# Mutating a minibinder against an Archaeoglobaceae nucleotidyltransferase

The surface covered by this binder has a mixed character. Along one side runs a helix on which lysines and arginines sit among exposed hydrophobic side chains. Beside it lie strands and loops rich in acidic residues. The protein is a nucleotidyltransferase from Archaeoglobaceae, possibly a single domain of it.

Target sequence: MEKELKVIKEVILEIAEEHGIEVEKVVLFGSRARGDFKEDSDWDILIVTNERLDKNAKSKFILEVRREIVWKLEVPVDVIVVDSNKYGEYEQVYGSVIGQAASEGITV

The starting design was a 65-residue minibinder: QRRRLLRLLRRLIRRFIRRIFRFLIYLFLYGDDDDPDDAYYALRFFRNSIIIIKEVFRRYQRANQ

Predicted structure:
């Protein structure tokens, strides 16, 4: 698991730099963070950016991250991107995806 | 390698179908909700998922088997 997370972090940071995006943190959540995963379980990733991205920039960033991770690790990955303000707003909200990531997540 | 790519492709397609069902259930429960941001993000997610599935499928076809 640590080897995969290192690759995931490297991919995210490299692509973020290419897009001029500042990443505050990368959080693994879901079954792999809880430890109740199977070999074929998804990888659920939350990326917290310092600044809000417009809709098109966010979508392009997410696509490129998902593509590169699928290429390098041959696993499906879900990627969610939120800015630091939205992360802070929802990290205490049970039922939200951000709240789930903040509660059970592992900072990569 | 060809069998690993086929397994990956099946996982991607299964997830895609599951997400479509979740989106359709959301539409059924709320009808034609005029919240444009939810529909916009869902369409972008499906478009991007199709791009990734097509790329994996092309790699599967190129695997010399």
């Amino acid at each position: 698991m640590e080897k995969e997370l290192k690759v995931i972090k490297e991919v995210i940071l490299e692509i973020a730099e290419e897009h001029g995006i500042e990443v505050e943190k990368v959080v693994l959540f879901g079954s792999r963070a809880r430890g109740d995963f199977k070999e074929d379980s998804d990888w659920d990733i939350l990326i917290v950016t310092n600044e809000r991205l417009d809709k098109n920039a966010k979508s392009k960033f997410i696509l490129e991250v998902r593509r590169e991770i699928v290429w390098k690790l041959e696993v499906p990955v879900d990627v969610i991107v939120v800015d630091s303000n939205k992360y802070g707003e929802y990290e205490q909200v049970y039922g939200s995806v951000i709240g789930q990531a903040a509660s059970e997540g592992i900072t990569v | 390698q060809r069998r690993r790519l086929l397994r990956l492709l099946r996982r991607l397609i299964r997830r895609f179908i599951r997400r479509i069902f979740r989106f359709l259930i959301y539409l059924f429960l709320y009808g034609d909700d005029d919240d444009p941001d939810d529909a916009y993000y869902a369409l972008r997610f499906f478009r991007n998922s199709i791009i990734i599935i097509k790329e994996v499928f092309r790699r599967y076809q190129r695997a010399n088997q």

All structures and outcomes here were computed, and no affinity was measured. In each round, a script mutated the best design so far, called the reference, and the variant was compared with it.

## Round 1: R19K

R19, in the binder's first helix, became lysine. The starting design had no reliable pose, so the arginine's partners were unknown.

The variant ranked better and became the reference. K19 formed salt bridges with target D42 and D78. A positive charge suits that acidic patch, though the contacts do not explain why lysine did better than arginine.

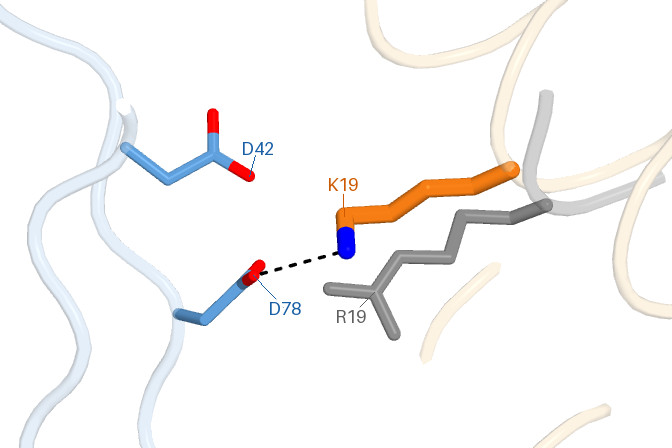
R19K beside target D42 and D78, with the old side chain in gray, the new one in orange and target residues in blue. Only one of the repeated predictions is pictured each time, with dashes for its possible hydrogen bonds; only those that persist from model to model count as bonds in the text.

## Round 2: R11A, I51Y and I52R

Binder R11 had rested on target P76, near the like charge of R32. In the second helix, I51 had touched target L63, while I52 lay against L63, R66, R67 and V70.

Together, the mutations brought a large predicted loss and left no dependable pose. Placing an arginine beside target R66 and R67 may have hurt, but the changes could not be separated.

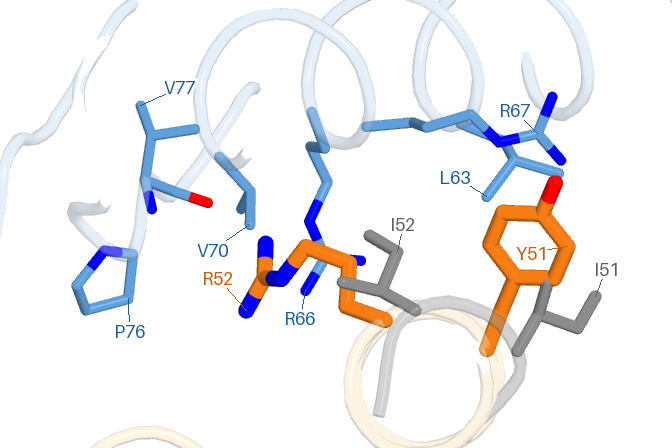
I52R and I51Y overlaid on the earlier pose, with target L63, R66, R67, V70, P76 and V77.

## Round 3: R15Q

R15, in the first helix, had lain against target D42 and P76 and formed salt bridges with D42 and D78, close to the positive R66.

Glutamine was expected to make a stronger binder and was carried forward. It kept the packing and hydrogen-bonded to the backbone of target V77, while binder L12 gained contact with V70. Relieving repulsion from R66 probably outweighed the lost salt bridges.

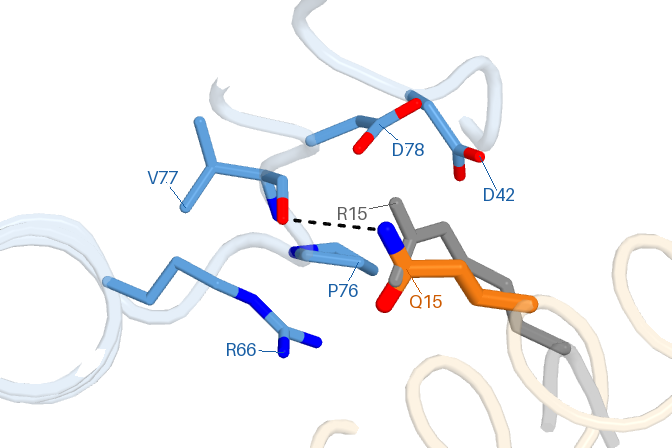
R15Q with target D42, R66, P76, V77 and D78.

## Round 4: I51V

In this reference, binder I51 only grazed target L63 and R67. Shortening it to valine left the ranking about the same, and the reference stayed. V51 was just as loosely engaged, suggesting that the missing methyl group had contributed little.

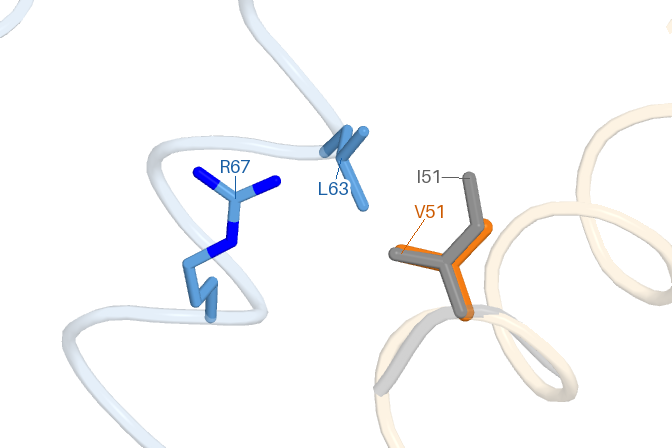
I51V next to target L63 and R67.

## Round 5: L12Q, N48R and E55D

Binder L12 had covered target V70 and P76, N48 had touched L63, and E55 had lain against R67 in a salt bridge.

This variant ranked far worse and could not be placed reliably. It made a hydrophobic contact polar, added positive charge near a basic helix and shortened a salt-bridging side chain. Any of these could have been responsible.

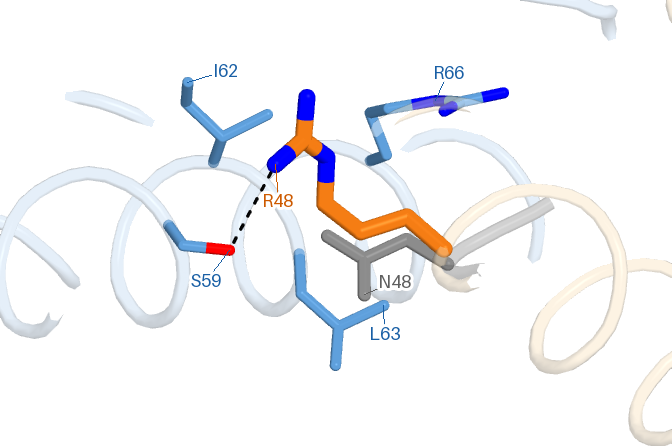
N48R with target S59, I62, L63 and R66.

## Round 6: I52V

Binder I52, which spanned target L63, R66 and V70, was trimmed to valine.

The result was a predicted loss. V52 reached only V70, and binder V56 lost contact with target W71. Isoleucine's extra length seemed necessary to bridge this stretch of the target helix.

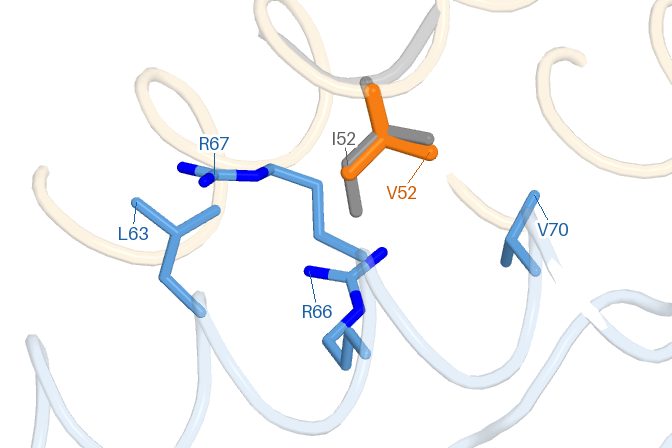
I52V against target L63, R66, R67 and V70.

## Round 7: L8I

L8, in the binder's first helix, had nestled against target V70, E74 and V75.

Its isomer isoleucine ranked about level, so leucine was kept. I8 touched only E74, and binder Q15 slipped away from target D42. A nonpolar side chain of the same size was apparently enough, even with less contact.

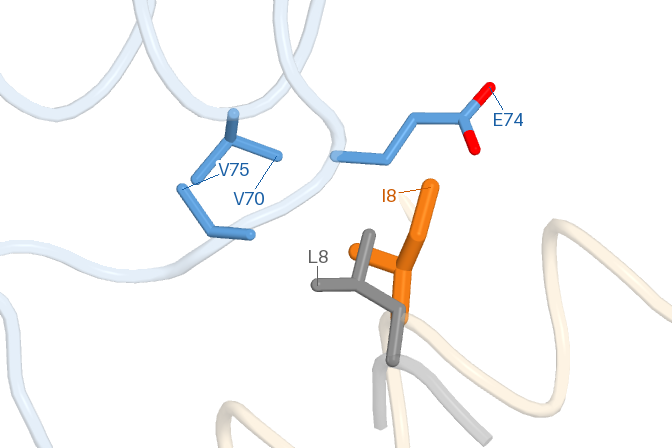
L8I near target V70, E74 and V75.

## Round 8: R14A

Binder R14 had formed a salt bridge with target D40. Replacing it with alanine made no appreciable difference to the ranking, and the reference stood. A14 had no lasting contact with the target. The bridge was probably worth little, as is common for ion pairs exposed to water.

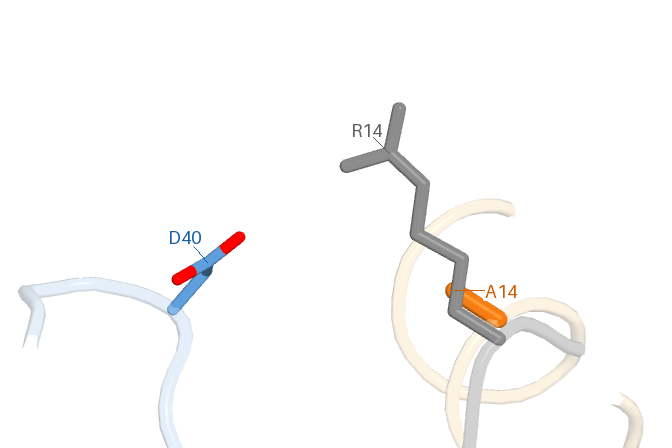
R14A beside target D40.

## Round 9: I51M

Binder I51, with its light touch on target L63 and R67, became a flexible methionine.

The variant was effectively tied with the reference and was not adopted. M51 settled onto L63, but binder I52 lost its own contact there, so one may simply have replaced the other.

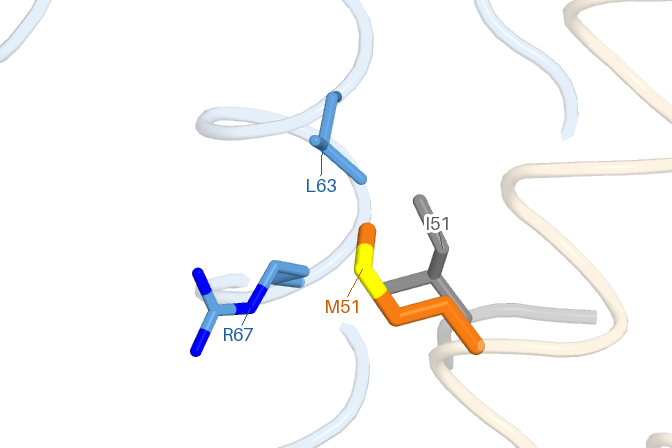
I51M with target L63 and R67.

## Round 10: L8R

Arginine replaced binder L8 at its site among target V70, E74 and V75.

The design was expected to be a much weaker binder, and no trustworthy pose emerged. Although E74 offered an opposite charge, a long, charged side chain was probably a poor match for the valines.

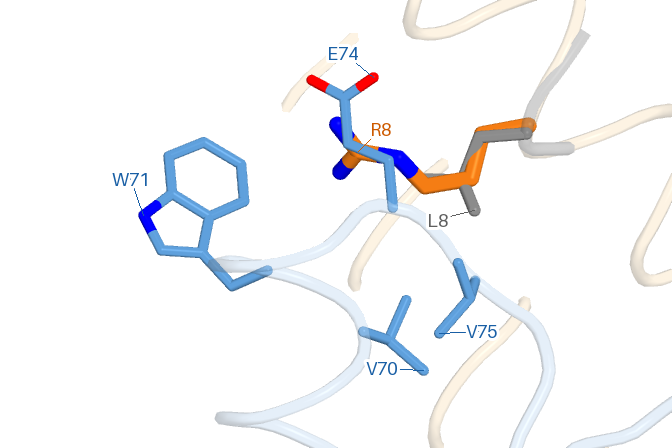
L8R with target V70, W71, E74 and V75.

## Round 11: L8Y

Here binder L8 became tyrosine, presenting an aromatic ring to the same target residues, V70, E74 and V75.

It ranked far worse, again without a reliable pose. The ring may have been too bulky for a space that accepted leucine and isoleucine, or its hydroxyl too polar.

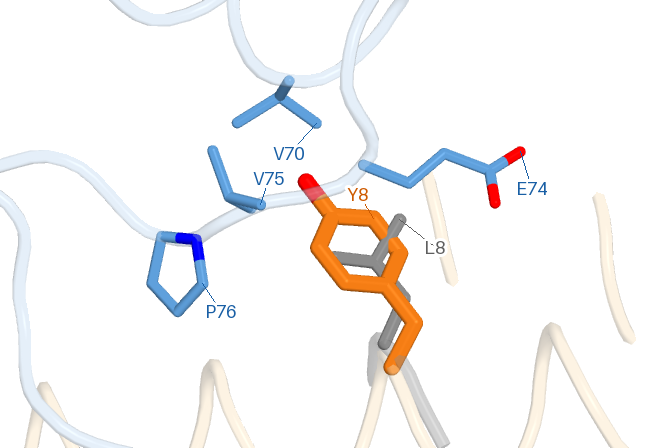
L8Y with target V70, E74, V75 and P76.

## Round 12: L8Q

Glutamine, close to leucine in size but polar, took over binder L8's place against target V70, E74 and V75.

This ranked worse. Q8 touched V70 and E74 and hydrogen-bonded to the V70 backbone, while binder V56 lost target W71. The new bond probably failed to repay the cost of drawing an amide out of water. Taken together, the variants here pointed to a medium-sized aliphatic side chain.

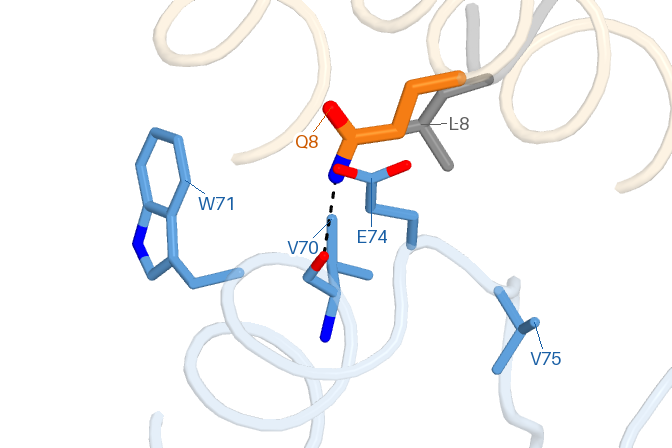
L8Q with target V70, W71, E74 and V75.

## Round 13: V56F

V56, in the binder's second helix, had leaned on target W71 and was enlarged to phenylalanine.

The mutation gave a predicted loss, even though F56 touched both V70 and W71. The contacts did not explain the result.

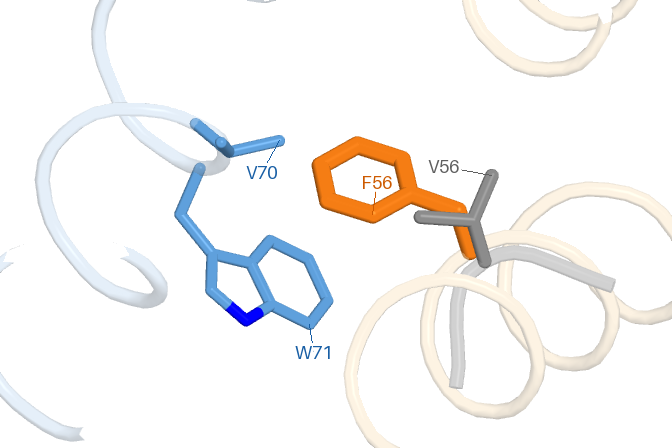
V56F beside target V70 and W71.

## Round 14: Y41R

Y41, early in the binder's second helix, had rested against target K58.

With arginine there, the design ranked far better and became the reference. R41 lay against target I80 instead, and the surroundings shifted. Binder D37 switched its salt bridge from target K55 to K86, Q15 gained a hydrogen bond to R66, and R44 picked up I62 while losing its hydrogen bond to S59. Binder L8 also left V75. The gain may have come from this broader reseating, since the new charge had no salt bridge of its own.

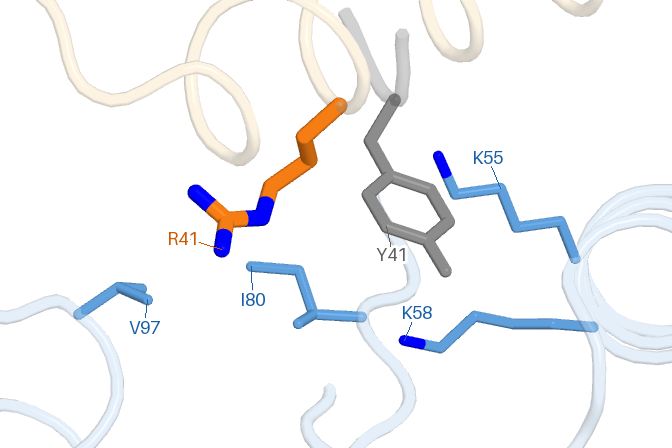
Y41R with target K55, K58, I80 and V97.

## Round 15: Q15R

Binder Q15, now touching target D42 and P76 and hydrogen-bonded to R66 and the V77 backbone, reverted to arginine.

The predicted loss was large. R15 formed a salt bridge with D42 but gave up those hydrogen bonds, and binder L5 lost target W71. As in round 3, a neutral amide seemed better suited to a site flanked by both charges.

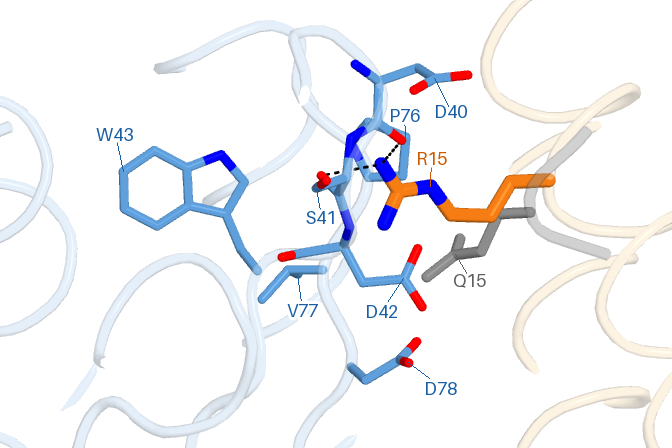
Q15R with target D40, S41, D42, W43, P76, V77 and D78.

## Round 16: L12F, F45V and I52K

Binder L12 had covered target V70 and P76. F45 had packed against R66 and D78, with a backbone hydrogen bond to R66, and I52 had spanned L63, R66, R67 and V70.

The combination ranked far worse and yielded no dependable pose. Crowding at binder position 12, lost packing at 45 and charge repulsion at 52 were all plausible causes.

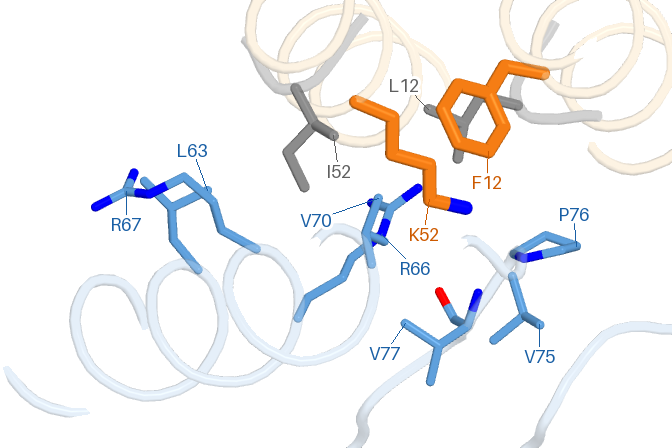
I52K and L12F overlaid on the earlier pose, with target L63, R66, R67, V70, V75, P76 and V77.

## Round 17: R4K, R47L and I52V

Binder R4 had formed a salt bridge with target E74, R47 had brushed S59, and I52 had contacted L63, R66, R67 and V70.

A much weaker binder was predicted. K4 scarcely reached E74, L47 made no consistent contact, and V52 kept only V70. Binder L5 lost target W71, although L8 regained V75. Since I52V had ranked worse alone, it probably contributed here.

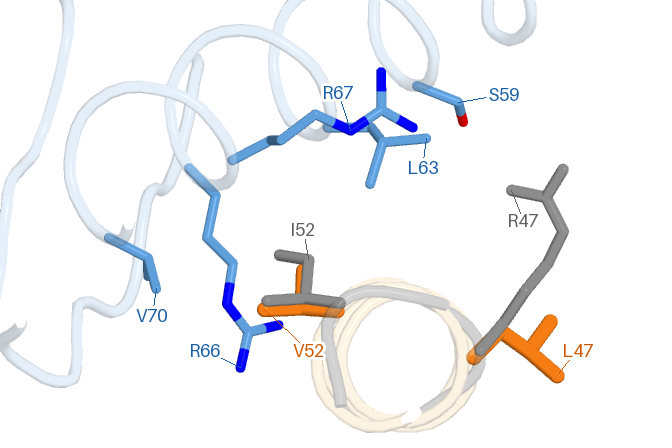
I52V and R47L with target S59, L63, R66, R67 and V70.

## Round 18: L12H

Histidine replaced binder L12, which had sat on target V70 and P76.

The variant ranked far worse. H12 kept those partners and binder K19 gained a salt bridge to target D44, but L5 lost W71, and the hydrogen bonds from R11 to the E74 backbone and from Q15 to R66 disappeared. A rigid, polar ring probably fitted this nonpolar spot badly enough to disturb its neighbours.

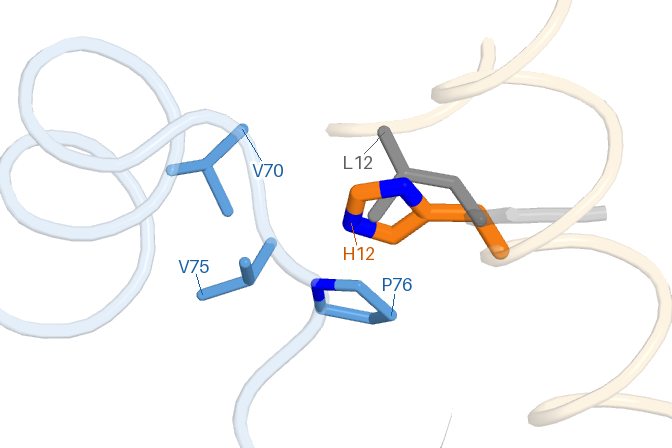
L12H against target V70, V75 and P76.

## Round 19: Y40F, R44V and N48T

Along the binder's second helix, Y40 had touched target K55, R44 had lain against S59 and I62, and N48 had met L63.

The set produced a predicted gain and was kept. Each new side chain retained those partners, and T48 added a hydrogen bond to target R66. Binder K19 gained a salt bridge with D44, and loop residue D34 reached V93 and made a backbone hydrogen bond with Y90, while R11 lost its bond to the E74 backbone. Less positive charge facing a basic helix may have helped, but no mutation could be credited individually.

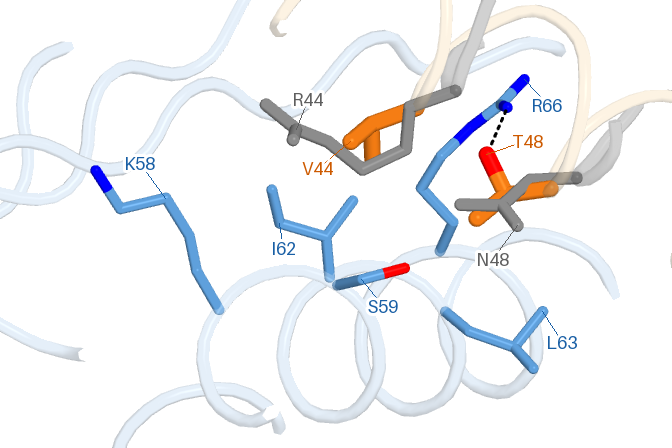
N48T and R44V with target K58, S59, I62, L63 and R66.

## The final design

The round 19 variant was the best overall, ranking far better than the start and giving a confidently predicted interface. It carried R15Q, R19K, Y40F, Y41R, R44V and N48T.

Final sequence: QRRRLLRLLRRLIRQFIRKIFRFLIYLFLYGDDDDPDDAFRALVFFRTSIIIIKEVFRRYQRANQ

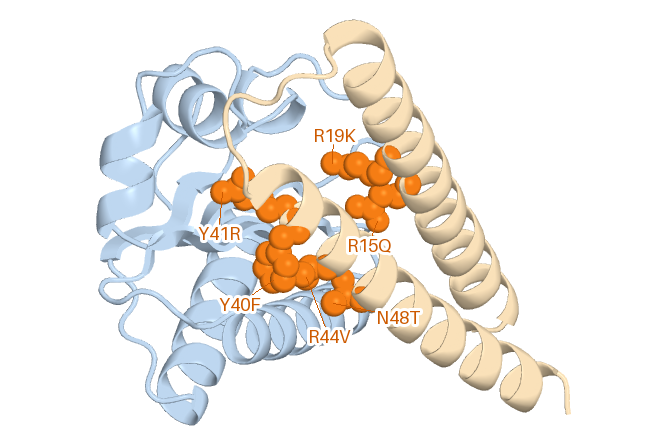
The final complex, with the target in pale blue, the binder in pale orange and side chains that differ from the start as orange spheres.

## What this target wants from a binder

The predictions favor aliphatic packing around target V70: leucine or isoleucine at binder position 8, leucine at 12 reaching to P76, and isoleucine at 52 stretching to L63. Polar, charged or aromatic replacements at 8, histidine at 12, valine at 52 and phenylalanine at 56 all ranked worse.

Charge is favored selectively. Lysine at binder position 19 suits target D42, D44 and D78, whereas position 15, close to target R66, prefers neutral glutamine to arginine. Arginine at 41, lying against target I80 and V97, brought a large predicted gain. Binder F40, V44 and T48 are favored as a group along the target's basic helix.

Binder position 14 tolerated alanine, and 51 accepted valine or methionine. The predictions argue against chasing extra contacts for their own sake, since several variants gained one and still ranked worse.